Researcher: The target is a YchJ-like middle NTF2-like domain-containing protein from Syntrophotalea acetylenica. Its site spans helices, strands and loops, mixing aromatic, aliphatic and polar side chains.

The target sequence is: MADNSGKNAHMLQEAAQLVLNRCEAFRRNDFRFIFSTYHKDAPFLQAFATCEEYLQYARQHLQGAFRILSCRVIGMRSVAGDEAQVLFCLEVACSGVVQSTVELACIRRVGEKLHYHSGAKRNLSEFSGRVENITFEDFLDSDSLLFF

The starting design, a 76-residue helical minibinder, is: MNFMKELRGMSWKEKRELREKLEKELEKLEKKLKKLKKAFEEAGGKDEKIKEEIKEVMKEIKEVAKKFIDIAWEFF

Folding the sequences together gives this model.
């Protein structure tokens, strides 16, 4: 297995950018971009088999339902040559309520492009300290999962 | 109980149904709050029973909205 740290760094930066691009796509109501960036094996596709099905649902139920206030990448790491993980925090407002969620996103390569496969999500309130200091180990801690 | 943990155990059909239920509940509560605030204003802002009912409805909205945000994120 050839390991190239420059290529891994490039992949990790692309993975972080995919997360940010998907958040911005949601802000623009560009649900086609969100659907098209899912990995072909994503569990999400069990819910929406076609792009048109997702677009119809999202336009009816997600558009205008809440607002993304911020999307902040906390960290990135390589899990395997074809998979990156991105830890990020999403701040959302709905009905006068603001809530933040931390997500560990699994992003996989298909050909030359990275695709969003899945993400584990936990409320920011489960973590102590500053959001930028949350580590992958903090996120995966079994005690924290019990509070989730 | 952690609501996000409960979501992990649900099928996508169950998630869609729960999201719709929460959406309708939130809309109903927001309409109720609007009516109560109007009634409170019409009473000169002095009706303690209406004031307390507003507080309770606002608490319910907060609880429902938190869940709605959590489940809506599943469709992102």
């Amino acid at each position: 297995m050839a390991d190239n740290s420059g290529k891994n760094a490039h992949m990790l930066q692309e993975a972080a950018q995919l997360v940010l691009n998907r958040c911005e796509a949601f802000r623009r109501n560009d649900f086609r971009f969100i659907f098209s960036t899912y990995h072909k094996d994503a569990p999400f596709l069990q819910a929406f088999a076609t792009c048109e099905e997702y677009l119809q649902y999202a336009r009816q139920h997600l558009q205008g339902a809440f607002r993304i206030l911020s999307c902040r990448v906390i960290g990135m790491r390589s899990v395997a040559g074809d998979e990156a993980q991105v830890l990020f925090c999403l701040e959302v407002a709905c009905s006068g309520v603001v809530q933040s969620t931390v997500e560990l996103a699994c992003i996989r390569r298909v050909g030359e492009k990275l695709h969003y496969h899945s993400g584990a999500k936990r409320n920011l309130s489960e973590f102590s300290g500053r959001v930028e200091n949350i580590t992958f180990e903090d996120f995966l801690d079994s005690d924290s999962l019990l509070f989730f | 109980m952690n609501f996000m943990k409960e979501l992990r155990g649900m099928s996508w059909k169950e998630k869609r149904e729960l999201r719709e239920k929460l959406e309708k509940e939130l809309e109903k509560l927001e309409k109720k709050l609007k009516k109560l605030k109007k009634a409170f204003e019409e009473a000169g802002g002095k009706d303690e029973k209406i004031k307390e009912e507003i507080k309770e409805v606002m608490k319910e909205i907060k609880e429902v909205a938190k869940k709605f945000i959590d489940i809506a994120w599943e469709f992102f």

Modeller: The structures and effects on binding are all predictions, not measurements, and may be mistaken.

Researcher: What does F68→M do in the binder's third helix?

Modeller: Predicted affinity is about the same, so the starting design remains the current lead. Phenylalanine rests against target A65 and C94, while methionine meets target F66 instead, apparently an even trade of nonpolar contacts.

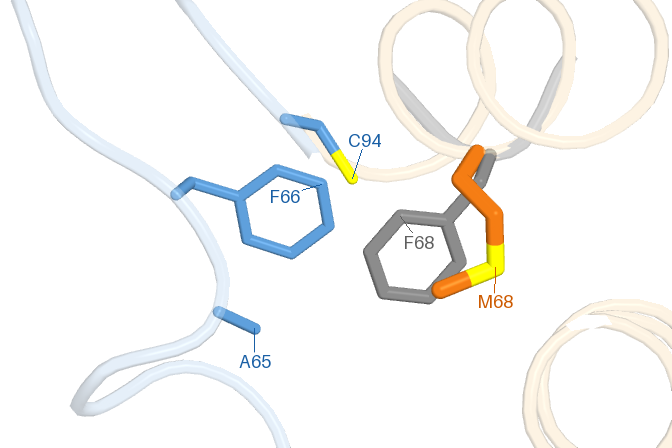
F68→M near target A65, F66 and C94, with the old side chain gray, the new one orange and target residues blue. Each close-up shows one of several predicted models, with close polar atoms joined by dashes; the text counts only contacts that most of the models share.

Researcher: And N2→I + R19→W?

Modeller: The mutant performs comparably in silico and is not kept. Binder position 2 has little contact either way. In the second helix, tryptophan replaces arginine's hydrogen bonds to target Y57 and H61 with one to the H61 backbone, and lies against Y57, L62 and F66, which may compensate.

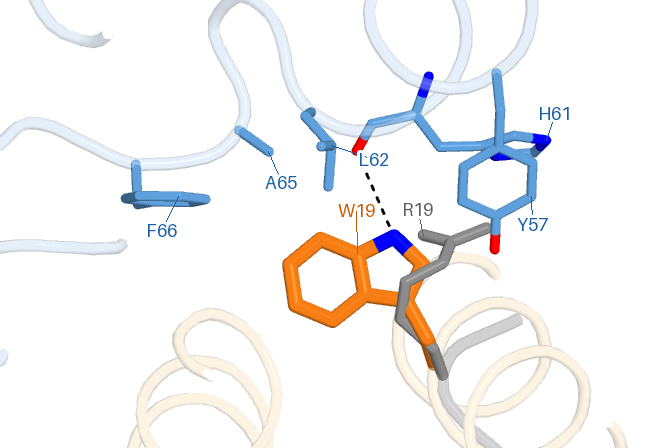
R19→W beside target Y57, H61, L62 and F66.

Researcher: What about F75→R + F76→M, at the binder's C-terminus?

Modeller: It is expected to be a far weaker binder. Binder F75 normally nestles among target F48, Y57 and L62, and binder F76 among target F26, I34 and I68. The mutant cannot be placed reliably, so its contacts are unknown. Removing both rings and bringing a charge to this hydrophobic patch is a plausible cause, though neither edit is isolated.

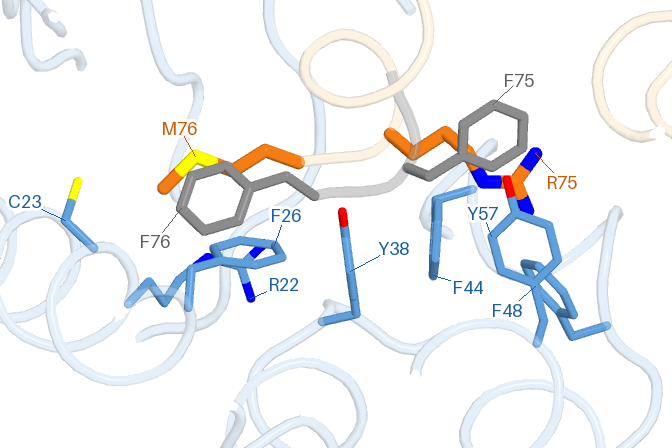
F75→R + F76→M with target R22, F26, Y38, F48 and Y57.

Researcher: How does R16→F, in the second helix, fare?

Modeller: Predicted affinity is much higher, and this becomes the current lead. Arginine forms a salt bridge with target E53 and a hydrogen bond to the A47 backbone, while touching F48 and Y57. Phenylalanine gives up the polar links and sits against A47, F48 and Y57, suggesting that this patch prefers a ring to a charge. Binder W12 also gains a hydrogen bond to the target P43 backbone.

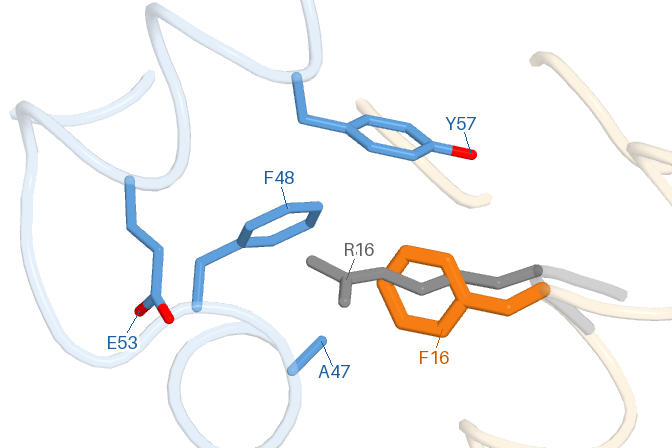
R16→F among target A47, F48, E53 and Y57.

Researcher: On that background, what does F68→M + F76→Y do?

Modeller: It is predicted to weaken binding and is dropped. Methionine again shifts to target F66. Tyrosine keeps target F26 and I34 but loses F31, L62, F66 and the backbone's hydrogen bond to R22, and binder R19 loses its hydrogen bonds too. Since F68→M alone is neutral in the starting design, the added hydroxyl is the likelier cause.

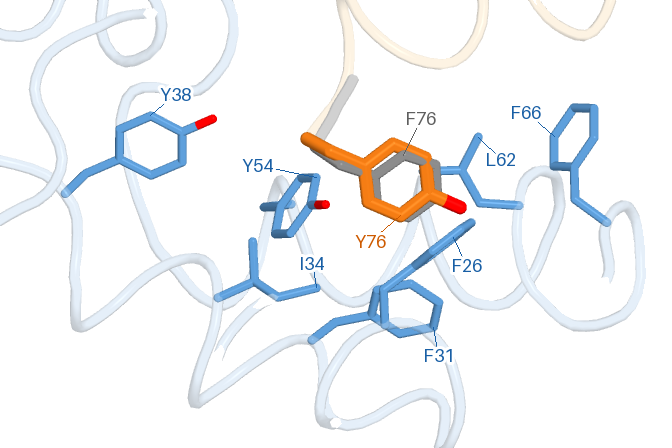
F76→Y with target F26, F31, I34, Y38, L62 and F66.

Researcher: And R19→V + F75→W?

Modeller: This mutant underperforms the current lead by a wide margin in silico. Valine still touches target H61 but cannot make arginine's hydrogen bonds. Tryptophan reaches target F44 and A47 while losing L62, and binder W12 loses its bond to target P43. The larger ring may fit poorly, but either edit could contribute.

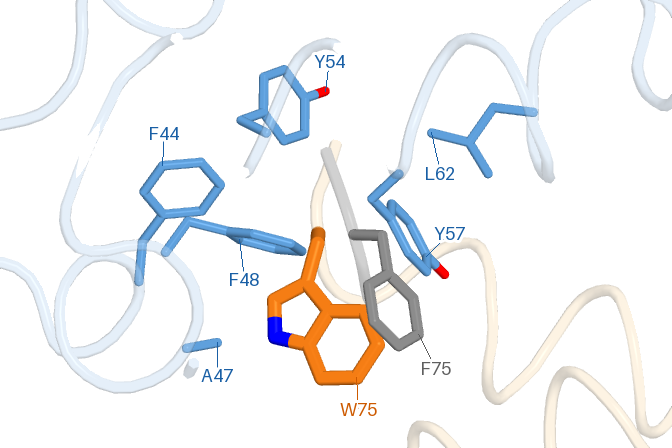
F75→W amid target F44, A47, F48, Y57 and L62.

Researcher: What happens with F75→Y alone?

Modeller: Predicted affinity is far lower. The ring keeps target F48, Y57 and L62 as neighbors, and only the bond from binder W12 to target P43 disappears, so the contacts hardly explain the size of the drop. Perhaps this hydrophobic spot cannot accommodate a hydroxyl.

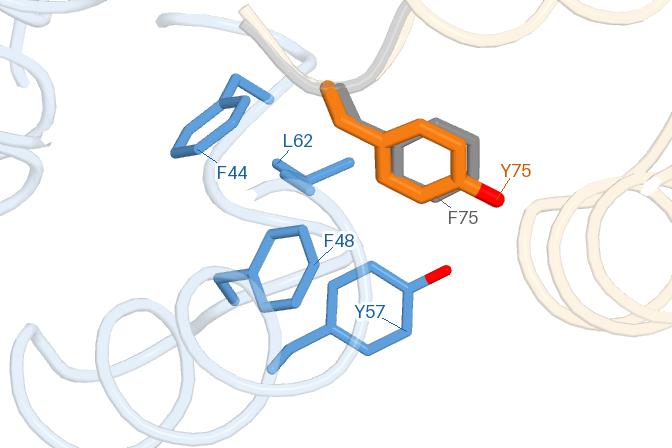
F75→Y beside target F44, F48, Y57 and L62.

Researcher: What of the charge reversal E30→R in the second helix?

Modeller: The mutant is expected to be a weaker binder, so glutamate stays. Both side chains hydrogen-bond to target S95, leaving the difference unexplained.

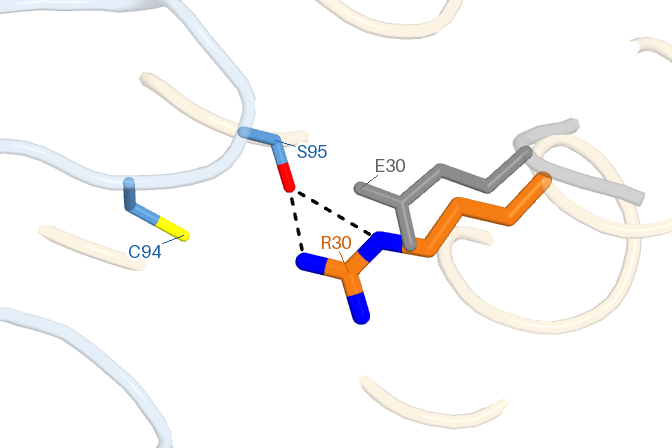
E30→R next to target C94 and S95.

Researcher: How about F16→I + R19→A?

Modeller: It underperforms in silico. Isoleucine only grazes target A47, F48 and Y57, where phenylalanine sits snugly, and alanine loses the hydrogen bonds to target Y57 and H61. Binder E20 and E23 pick up contacts with target H61, seemingly too little to make up for two smaller side chains.

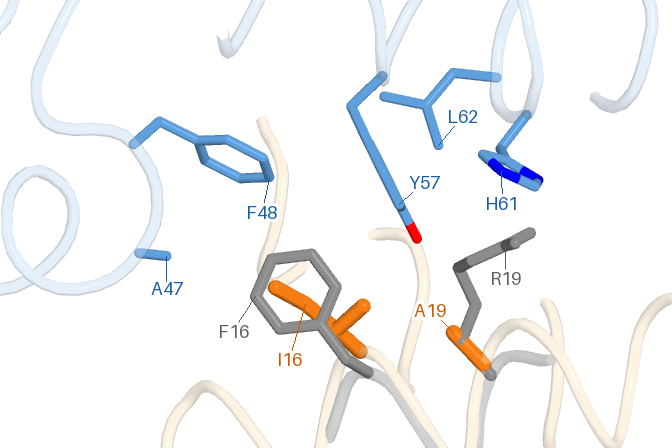
F16→I + R19→A facing target A47, F48, Y57 and H61.

Researcher: And A72→V + W73→Q, in the third helix?

Modeller: The pair is predicted to strengthen binding and joins R16→F in the current lead. Valine keeps alanine's contact with target F66 and adds A65. Glutamine retains tryptophan's contacts with target F66, L90 and K121, loses I68, and hydrogen-bonds to T101. Fuller packing and the new polar link may both help, but their shares cannot be separated.

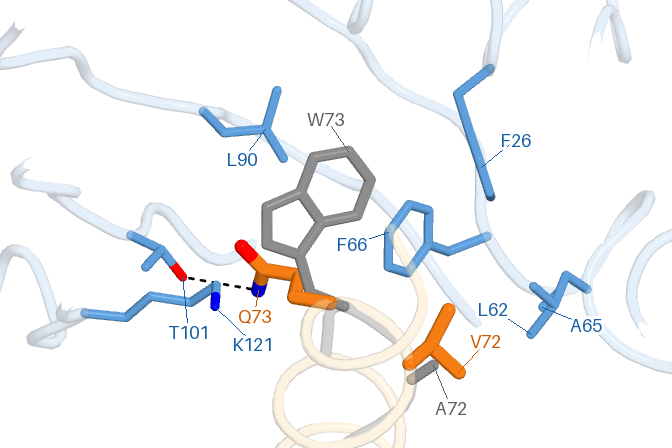
A72→V + W73→Q with target A65, F66, L90, T101 and K121.

Researcher: What does M4→L + K5→E do in the first helix?

Modeller: Predicted affinity holds level, and the current lead stands. Leucine keeps methionine's contact with target K121 and exchanges T101 for R122 and N123. Binder position 5 has no lasting contact with either charge.

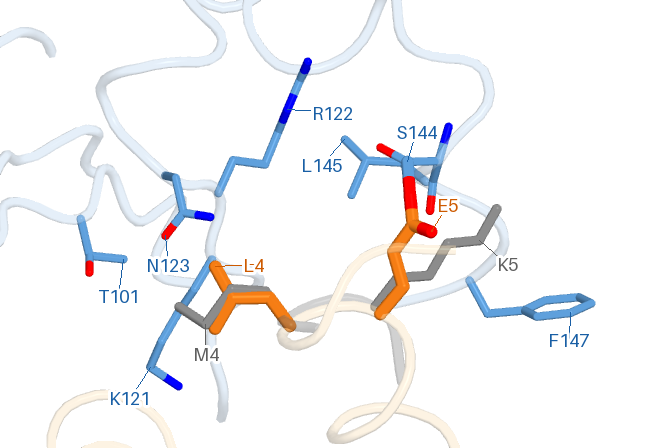
M4→L + K5→E near target T101, K121, R122, N123 and S144.

Researcher: And M4→L + K62→E?

Modeller: It is expected to bind about as well as the current lead. Leucine makes the same exchange. In the third helix, glutamate leans on target V97 as lysine does, suggesting a contact made through the side chain's carbons.

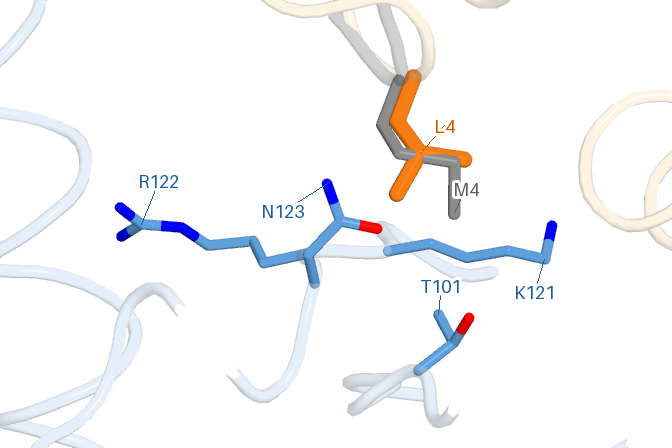
M4→L beside target T101, K121, R122 and N123.

Researcher: What about K5→E by itself?

Modeller: There is no clear change in silico. Lysine has no stable partner and glutamate merely brushes target S144, as fits a peripheral position.

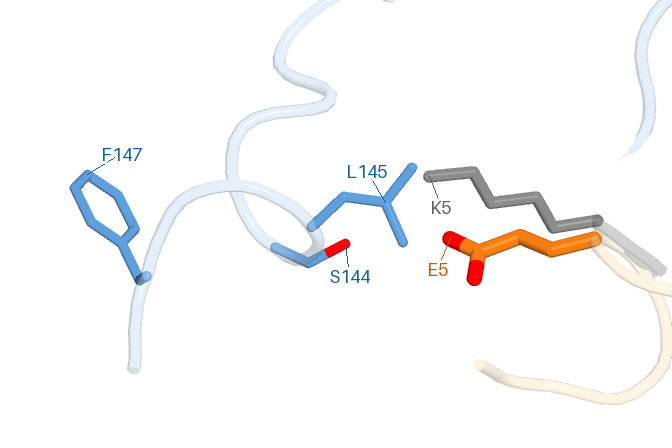
K5→E near target S144, L145 and F147.

Researcher: How does R19→Y fare?

Modeller: It is predicted to leave binding much as it is. Tyrosine gives up arginine's hydrogen bond to target Y57, but bonds to the H61 backbone and lies against H61 and L62. As with tryptophan, a large ring with a hydrogen-bond donor seems an adequate substitute.

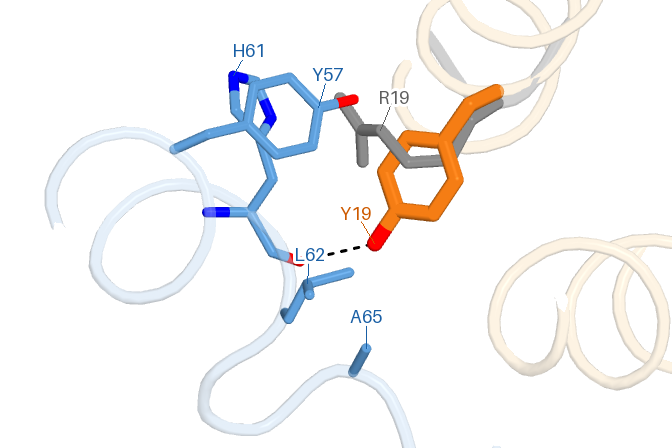
R19→Y alongside target Y57, H61 and L62.

Researcher: And F68→Y?

Modeller: Predicted affinity is similar. Both rings rest on target A65 and C94, so there appears to be room for a hydroxyl here, unlike at binder position 75.

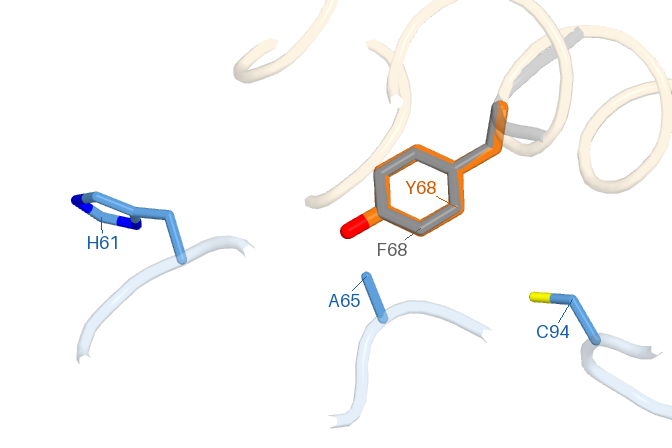
F68→Y with target H61, A65 and C94.

Researcher: What does K62→E do alone?

Modeller: It matches the current lead in silico. The contact with target V97 persists, and binder K66 joins it. The sign of the charge seems unimportant here.

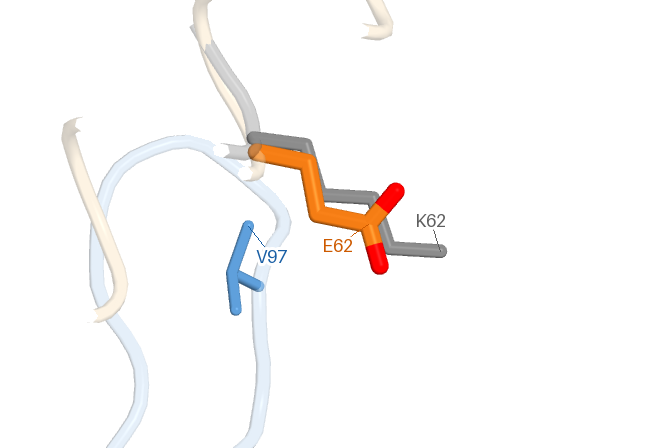
K62→E next to target V97.

Researcher: And K5→E + R19→Y together?

Modeller: The mutant is expected to be neither a stronger nor a weaker binder. Glutamate finds no lasting partner, and tyrosine again engages target H61 and L62, so the pair behaves like each edit alone.

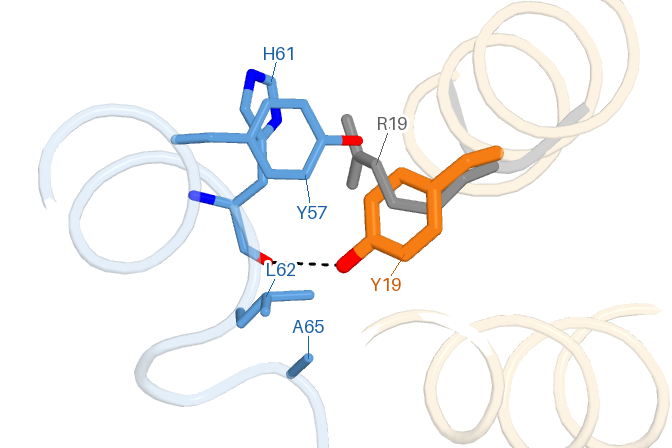
R19→Y near target Y57, H61, L62 and A65.

Researcher: What about N2→S, in the binder's N-terminal loop?

Modeller: Predicted affinity is essentially unchanged, and the edit is not kept. Asparagine only skims target E126 and L145, and serine just E126, so there is probably little to lose.

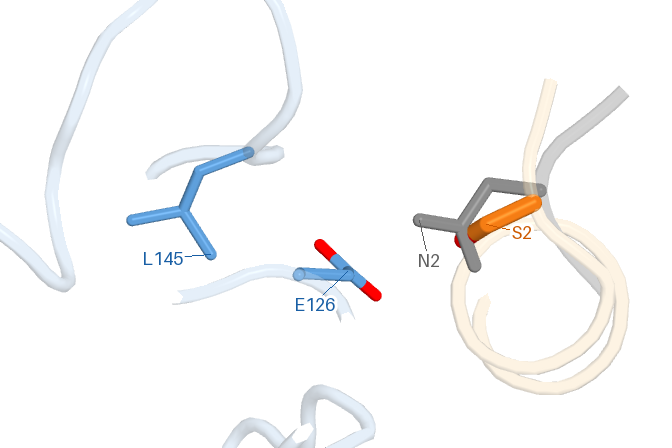
N2→S beside target E126 and L145.

Researcher: Which design is best overall?

Modeller: The one carrying R16→F + A72→V + W73→Q, which far outperforms the starting design in silico and has a confidently modelled interface.

Its sequence is: MNFMKELRGMSWKEKFELREKLEKELEKLEKKLKKLKKAFEEAGGKDEKIKEEIKEVMKEIKEVAKKFIDIVQEFF

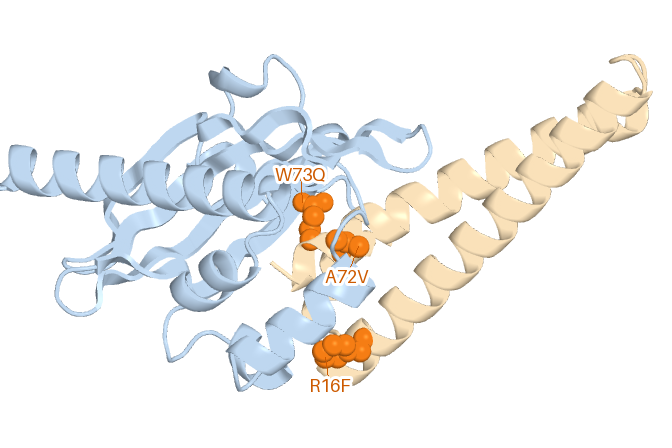
The whole final complex, with the target pale blue, the binder pale orange and side chains that differ from the start as orange spheres.

Researcher: What does this target want from a binder?

Modeller: The predictions favor phenylalanine at binder positions 16 and 75, against target F48 and Y57, and at 76, against target F26 and I34. They also favor valine at 72 together with glutamine at 73, pairing nonpolar contact at target A65 and F66 with a hydrogen bond to T101. Binder W12 and I69 sit in the interface too, though no edit tests them.

On the binder, position 19 accepts arginine, tyrosine or tryptophan, all large hydrogen-bond donors, and 68 accepts phenylalanine, tyrosine or methionine. Positions 2, 4, 5 and 62 tolerate the edits tried. The predictions disfavor arginine at 30 and, within paired edits, small side chains at 19, isoleucine at 16 and replacements of F76. Above all, they favor keeping binder F75, where even an added hydroxyl sharply lowers predicted affinity.